# Designing a minibinder for a Roadblock/LAMTOR2 domain

The surface this binder covers is a mostly helical patch, edged by loops, on a Roadblock/LAMTOR2 domain-containing protein from unclassified Xanthomonadaceae. Small and hydrophobic side chains fill its middle, and charged ones line its rim. Every structure and binding outcome here comes from computation, not experiment.

Target sequence: MKTSLTAVDLSHIDRNTCSEAINDLLLNCDGVTAVMLALRDGHSFMERSQTQLDGGKLAAITSSLHALGATALRELRAGVLDHVLVTGSGGKLLIASIPNSDGMLILSVLSSNDARLGMVLGRTMAAAQKIGSSF

Starting binder, 83 residues: SDQEKEDLKAYLDIKYGMKALIRLIKILYKEGDDKKAIVALAKAIGKPFEDAYNNNKKNFTKEQQKQVEALQKEIKKMIKALE

Computed backbone of the complex, before any changes:
């Protein structure tokens, strides 16, 4: 059976698990200021933030960077994208796909400069795995 | 086959990457961002997708090619309008 361009059925996503996972990241991972689940086309699926957030912009940024990273690694024959990390003077943006979503759901986490990268990365990947397990 | 699955993944990444880029350009323009910066971003992100498409298009169906080329034309039109 051939997979269609919209093969992942979003109605099968456990929204309670998504909400719990991203709330936990926001509230219980030091330095995390915003968490976003984006759709592959750049629309927001679910978001949480401690500050005022333009969710549409973050979702479009998230999806663009994720697709670019995946494409770049494929063109360079460097394997499957694990995550994208963007670091700046004001914070860090970490982007990872949700397992078992065929790339349709992408998790991004905005954190402050003083956030511990190893902690943010580990917690982000655990949240992505938790969400992916609900499919 | 594994190759057909990889070709589909490449197509979907390019297609949705271009769709997301179009959305980002529109958002940044509506927010009043500097047009030169928007153009620079659109070219920087759009070029790798264009190159990947050209490298892989023989492996895509004609319908997939039409979809990506339409998105590519839209991005170029947006850039021209901002330049």
């Amino acid at each position: 059976m051939k997979t269609s361009l919209t093969a992942v059925d979003l109605s099968h996503i456990d929204r309670n698990t998504c909400s719990e996972a991203i709330n936990d990241l926001l509230l219980n991972c030091d330095g995390v200021t915003a968490v976003m689940l984006a759709l592959r086309d750049g629309h927001s699926f679910m978001e949480r933030s401690q500050t005022q957030l333009d969710g549409g912009k973050l979702a479009a940024i998230t999806s663009s960077l994720h697709a670019l990273g995946a494409t770049a690694l494929r063109e360079l024959r460097a394997g499957v994208l694990d995550h994208v990390l963007v670091t700046g003077s004001g914070g860090k943006l970490l982007i990872a796909s949700i397992p078992n979503s065929d790339g349709m759901l992408i998790l991004s986490v905005l954190s402050s400069n003083d956030a511990r990268l190893g902690m943010v990365l580990g917690r982000t990947m655990a949240a992505a795995q938790k969400i992916g397990s609900s499919f | 086959s594994d190759q057909e699955k990889e070709d589909l993944k490449a197509y979907l990444d390019i297609k949705y990457g271009m769709k997301a880029l179009i959305r980002l350009i529109k958002i940044l323009y509506k927010e009043g961002d500097d047009k030169k910066a928007i153009v620079a971003l659109a070219k920087a992100i759009g070029k790798p997708f264009e190159d990947a498409y050209n490298n892989n298009k023989k492996n895509f169906t004609k319908e997939q090619q039409k979809q990506v080329e339409a998105l590519q034309k839209e991005i170029k039109k947006m850039i021209k309008a901002l330049e």

The binder's first helix runs from the target's R74 and R40, across S64 and A60, to K57. Its second helix lies along the target's L68, T71 and E75. All mutations are in the binder, and each trial is compared with the current lead, the best design so far.

## Y11→W

Q: Y11, in helix 1, has no steady contact with the target. Y11→W: keep or toss?

A: Either, as predicted binding is about the same. Tryptophan finds no lasting contact either, which likely explains it. The lead retains Y11.

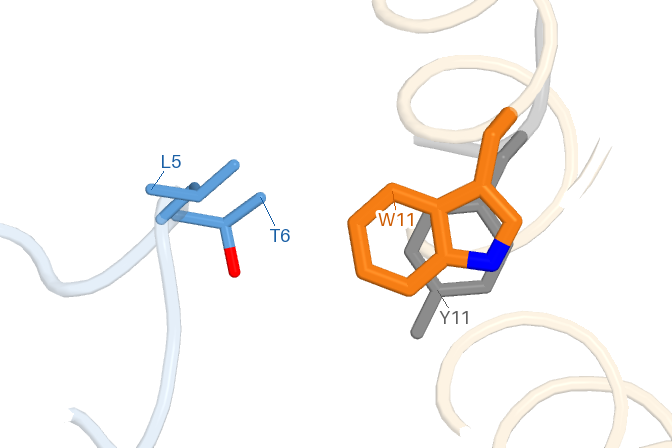
Y11→W near target L5 and T6, with the old side chain gray, the new one orange and target residues blue. Throughout, dashed lines are the polar contacts of just the one model drawn; some don't hold up in repeat predictions, and the text doesn't count them.

## F49→M

Q: F49, in helix 2, rests against target A67, L68 and T71. Does F49→M help or hurt?

A: It is predicted to help, and joins the lead. Methionine keeps L68 and T71 but leaves A67, while binder D13 loses its salt bridge to target R40. A flexible hydrophobic chain may settle more easily here, though the contacts do not explain the gain.

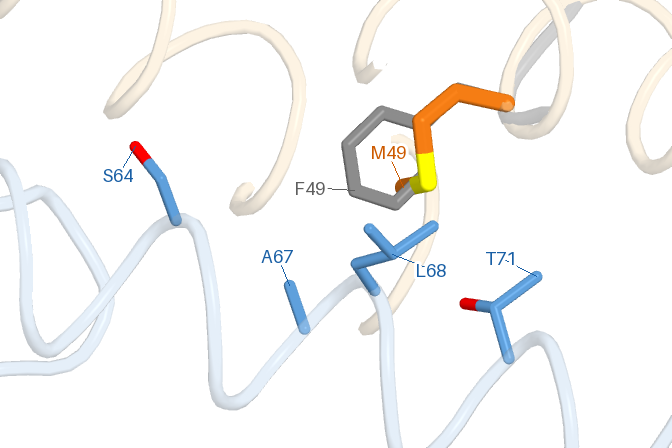
F49→M with target S64, A67, L68 and T71.

## E31→K

Q: E31, in helix 1, forms a salt bridge with target K57 but sits near the like-charged D54. What does E31→K do to target engagement?

A: Probably little, and the lead keeps E31. Lysine pairs with D54 instead of K57. With both charges on offer, the reversal seems simply to trade partners.

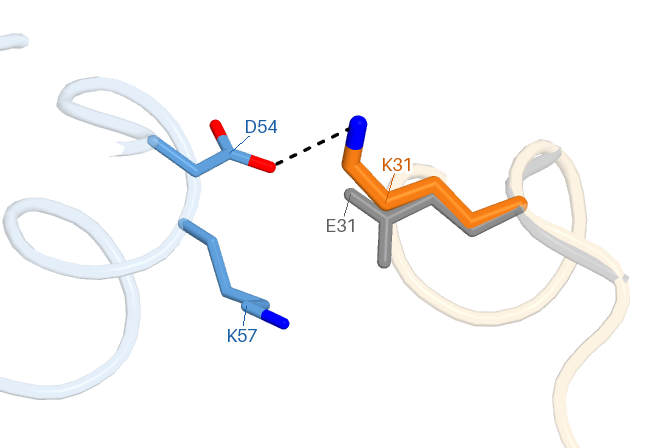
E31→K with target D54 and K57.

## A10→Y

Q: A10, in helix 1, lies against target R74. Is A10→Y a gain or a loss for binding?

A: A loss in the model, so A10 stays. Tyrosine touches T71 and R74 and hydrogen-bonds to E75, but binder M49 loses target L68 and T71, and binder A20 loses S64. The ring probably wedges into a tight space at the expense of existing packing.

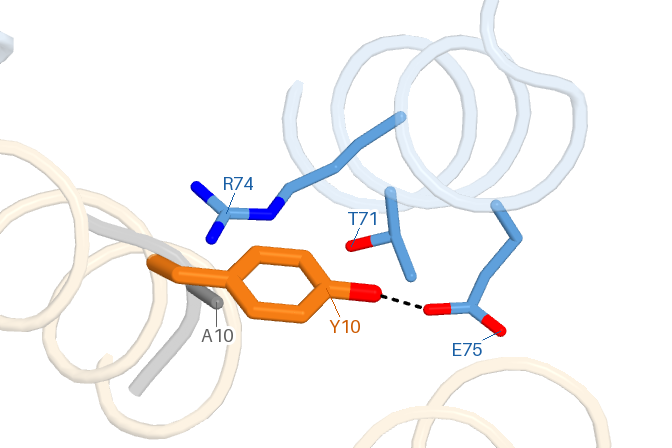
A10→Y with target T71, R74 and E75.

## L12→G

Q: L12, in helix 1, only grazes target L5 and R40. How would you describe the impact of L12→G?

A: Negligible, by prediction, and L12 stays. Glycine still brushes R40. Elsewhere, binder D13 regains its bridge to R40, Y16 reaches target M104 and K19 reaches D41, while M49 loses L68. These shifts may offset one another.

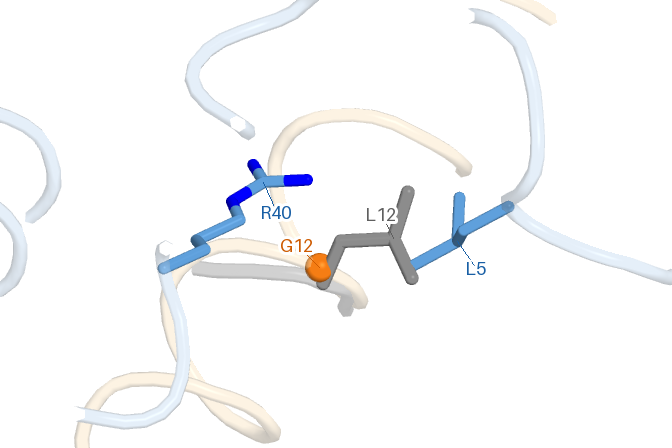
L12→G with target L5 and R40.

## K9→E

Q: K9, in helix 1, makes glancing contact with target R74. K9→E: keep or toss?

A: Keep; predicted binding improves, making this the current lead. E9 forms a salt bridge with target R40, as does binder D13 again, while Y16 meets target M104 and K19 meets D41. Those secondary contacts also arise with L12→G without benefit, so the likelier cause is replacing a positive charge with a negative one near the arginines.

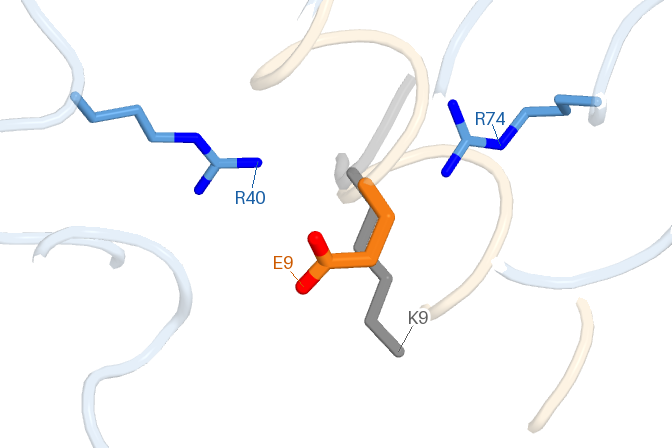
K9→E with target R40 and R74.

## A52→L

Q: A52, in helix 2, sits against target E75. Does A52→L help or hurt?

A: It hurts badly in the prediction and is dropped. Leucine contacts T71, R74 and E75, with a backbone hydrogen bond to E75, but binder N56 loses its own bond to that glutamate. Helix 1 also picks up contacts with target T6 and D41, suggesting that the added bulk shifts the binder's seating.

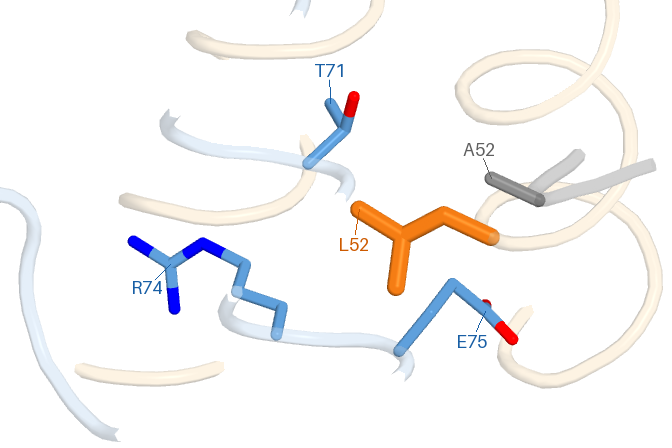
A52→L with target T71, R74 and E75.

## E9→T

Q: E9 is salt-bridged to target R40. What consequence does E9→T have for engagement?

A: Probably weaker engagement, so E9 stays. Threonine merely skims R74. Binder D13 also loses R40, Y16 loses M104 and K19 loses D41. A short, neutral side chain apparently cannot hold the arginine.

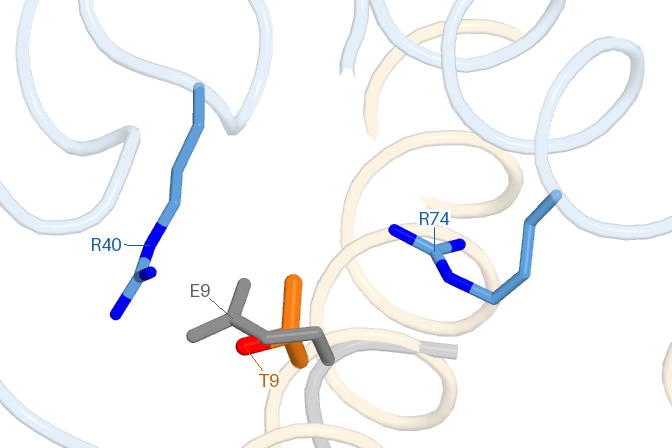
E9→T with target R40 and R74.

## D13→E

Q: D13, in helix 1, bridges both R40 and R74 of the target. Would you call D13→E a gain or a loss?

A: A predicted loss, and D13 stays. Glutamate keeps R74 and touches A70 but gives up R40. The charge is unchanged, so the extra carbon probably places it less well between the arginines.

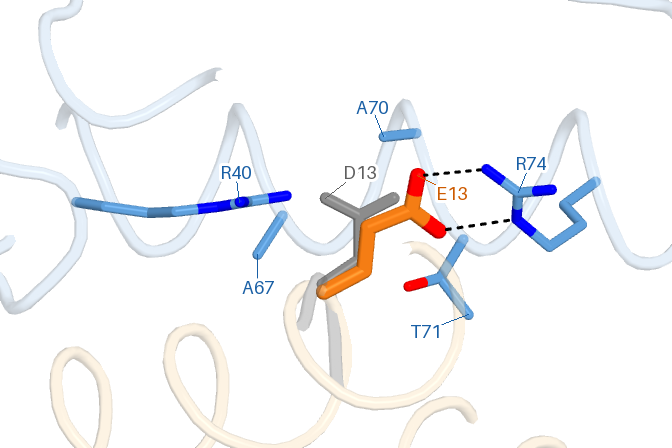
D13→E with target R40, A67, A70, T71 and R74.

## D13→F

Q: D13 again starts out paired with both target arginines. What is the impact of D13→F?

A: Strongly negative in the model, and it is discarded. Phenylalanine leans on A70 and forms neither salt bridge. Binder E9 also loses R40, Y16 loses M104 and K19 loses D41, although E6 gains a backbone hydrogen bond with R74. Removing the charge likely explains why this fares worse than glutamate.

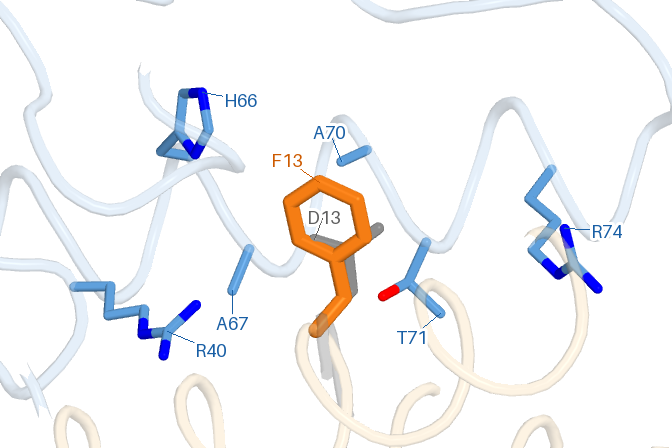
D13→F with target R40, H66, A67, A70, T71 and R74.

## I45→W

Q: I45, in helix 2, only just reaches target S64 and L68. I45→W: keep or toss?

A: Keep; computed binding improves, and W45 enters the lead. Tryptophan lies against S64, L65 and L68, though binder K19 loses target D41. The broad ring plausibly covers hydrophobic surface that isoleucine leaves open.

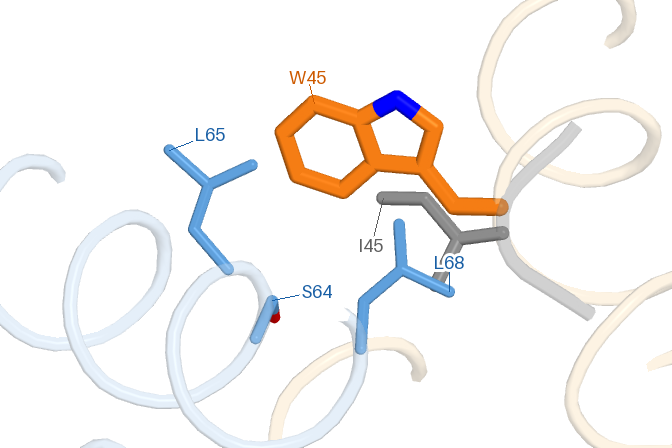
I45→W with target S64, L65 and L68.

## A10→E, G17→Q and M49→L

Q: In helix 1, A10 touches target R74, and G17 grazes S64 and A67. In helix 2, M49 now contacts A67, L68 and T71. Together, do A10→E, G17→Q and M49→L help or hurt?

A: They are predicted to hurt severely, and none is kept. The binder cannot be placed reliably, so there are no new contacts to read. Enlarging two small residues facing the target could cause crowding, but no single mutation can be blamed.

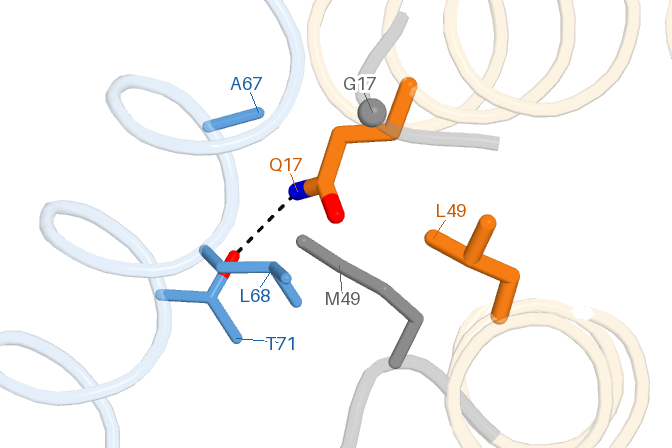
G17→Q and M49→L with target A67, L68 and T71.

## E9→M

Q: E9 still pairs with target R40. How does engagement respond to E9→M?

A: It probably weakens, and E9 remains. Methionine has only faint contact with target R74 and D102. Since long and short neutral replacements both fall behind, charge seems to be what counts.

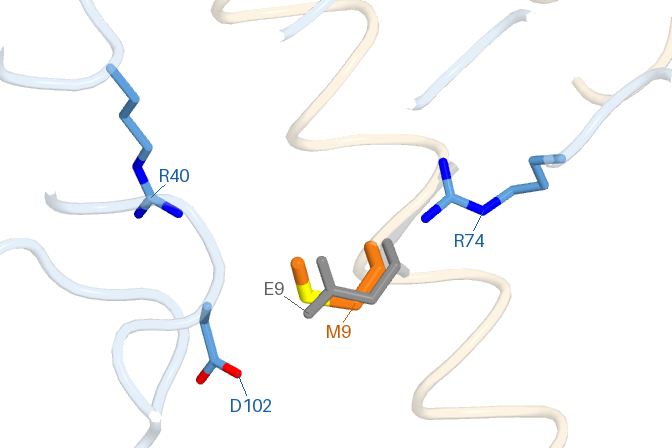
E9→M with target R40, R74 and D102.

## E31→D, M49→F and Q72→I

Q: E31 touches and salt-bridges target K57, close to D54. M49 contacts A67, L68 and T71, and Q72, in helix 3, has no steady target contact. Are E31→D, M49→F and Q72→I together a gain or a loss?

A: A predicted gain, and all three enter the lead. D31 keeps the K57 bridge and is still near D54, F49 touches the same residues as methionine, and I72 makes no lasting contact. Binder L28 gains contact with K57, while L21 loses a backbone hydrogen bond with S64.

These contacts offer no clear explanation, and no mutation can be credited alone. In particular, the result does not show that phenylalanine now beats methionine.

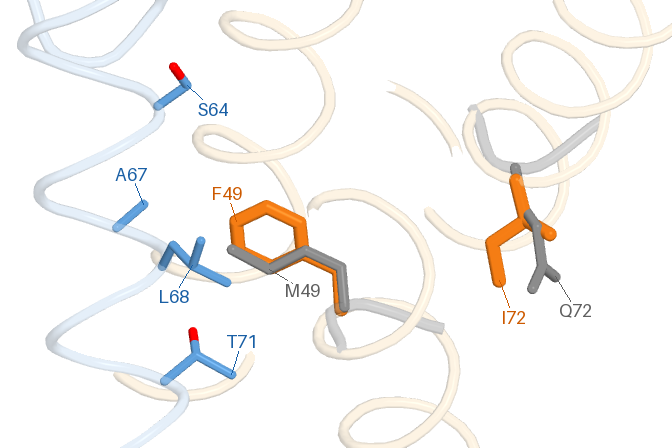
M49→F and Q72→I with target S64, A67, L68 and T71.

## E6→D

Q: E6, in helix 1, bridges target R74 in the starting design but has no steady contact in the current lead. How would you describe the impact of E6→D?

A: Most likely negligible, and E6 stays. Aspartate only brushes R74, so the position seems peripheral.

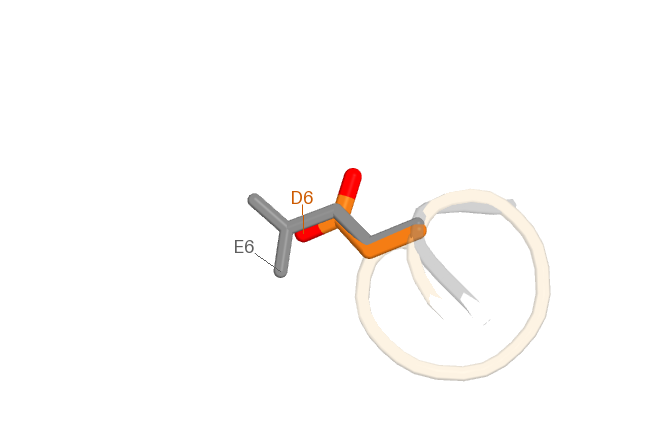
E6→D, with no target residue close enough to be drawn.

## D13→E in the current lead

Q: D13 still bridges target R40 and R74, in a lead that now carries W45, D31, F49 and I72. D13→E: keep or toss?

A: Toss; predicted binding worsens. Glutamate again keeps R74, touches A70 and loses R40. Binder E6 gains a bridge to R74, while A10 loses contact with it. The repeat supports the idea that aspartate's shorter reach suits this spot.

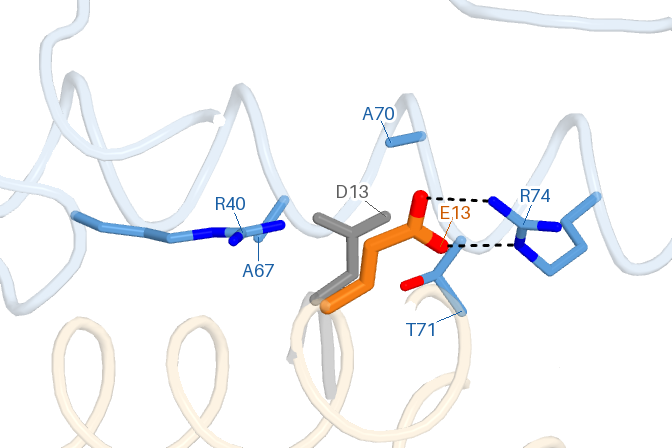
D13→E with target R40, A67, A70, T71 and R74.

## Y16→N

Q: Y16, in helix 1, lies against the target's loop residues R40 and D41. Does Y16→N help or hurt?

A: It hurts in the model, so Y16 stays. Asparagine touches the same residues, so the contacts alone do not explain the drop. The aromatic ring may simply cover more of the loop.

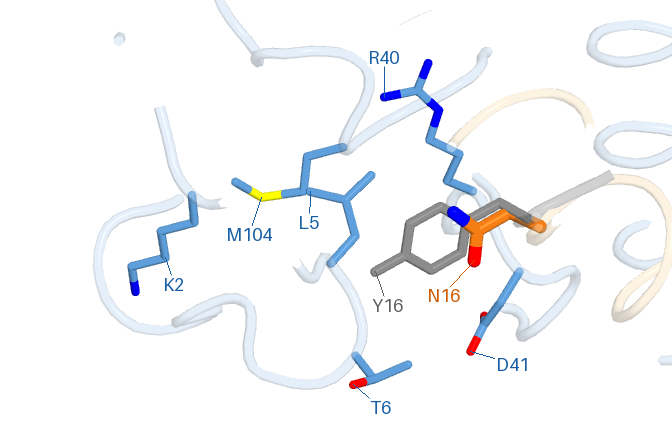
Y16→N with target K2, L5, T6, R40, D41 and M104.

## The final design

The best design overall comes from the trial combining E31→D, M49→F and Q72→I. It differs from the start by K9→E, E31→D, I45→W and Q72→I, with position 49 back at phenylalanine. Its predicted binding is far better than the start's, and its interface is modelled with confidence.

Final sequence: SDQEKEDLEAYLDIKYGMKALIRLIKILYKDGDDKKAIVALAKAWGKPFEDAYNNNKKNFTKEQQKQVEALIKEIKKMIKALE

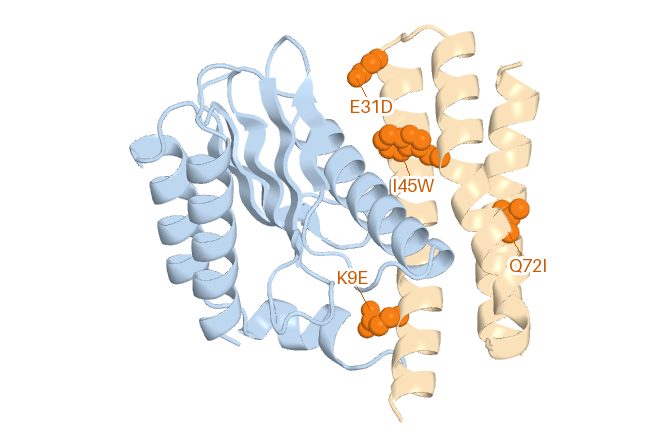
The final complex, with the target pale blue, the binder pale orange and side chains that differ from the start as orange spheres.

## What this target wants from a binder

The predictions favor acidic side chains facing target R40 and R74: glutamate at binder position 9, and specifically aspartate at 13. Beside them, tyrosine at 16 is preferred to asparagine against the R40–D41 loop.

On the target's helical face, they favor hydrophobic cover, with tryptophan at binder position 45 over S64, L65 and L68. Methionine and phenylalanine both serve at 49, against L68 and T71.

Other modelled contacts are never tested by mutation. Binder A20, L24, I27 and L28 line the target helix from S64 back to G56, R23 hydrogen-bonds to G42 and H43, and N55 and N56 hydrogen-bond to E75. Positions 6, 11, 12 and 31 tolerate the single mutations tried.

The predictions argue against neutral or positive residues at 9, longer or aromatic ones at 13, and bulky replacements for the alanines at 10 and 52. A large side chain appears to pay where it fills open space, and to cost where the binder already sits close.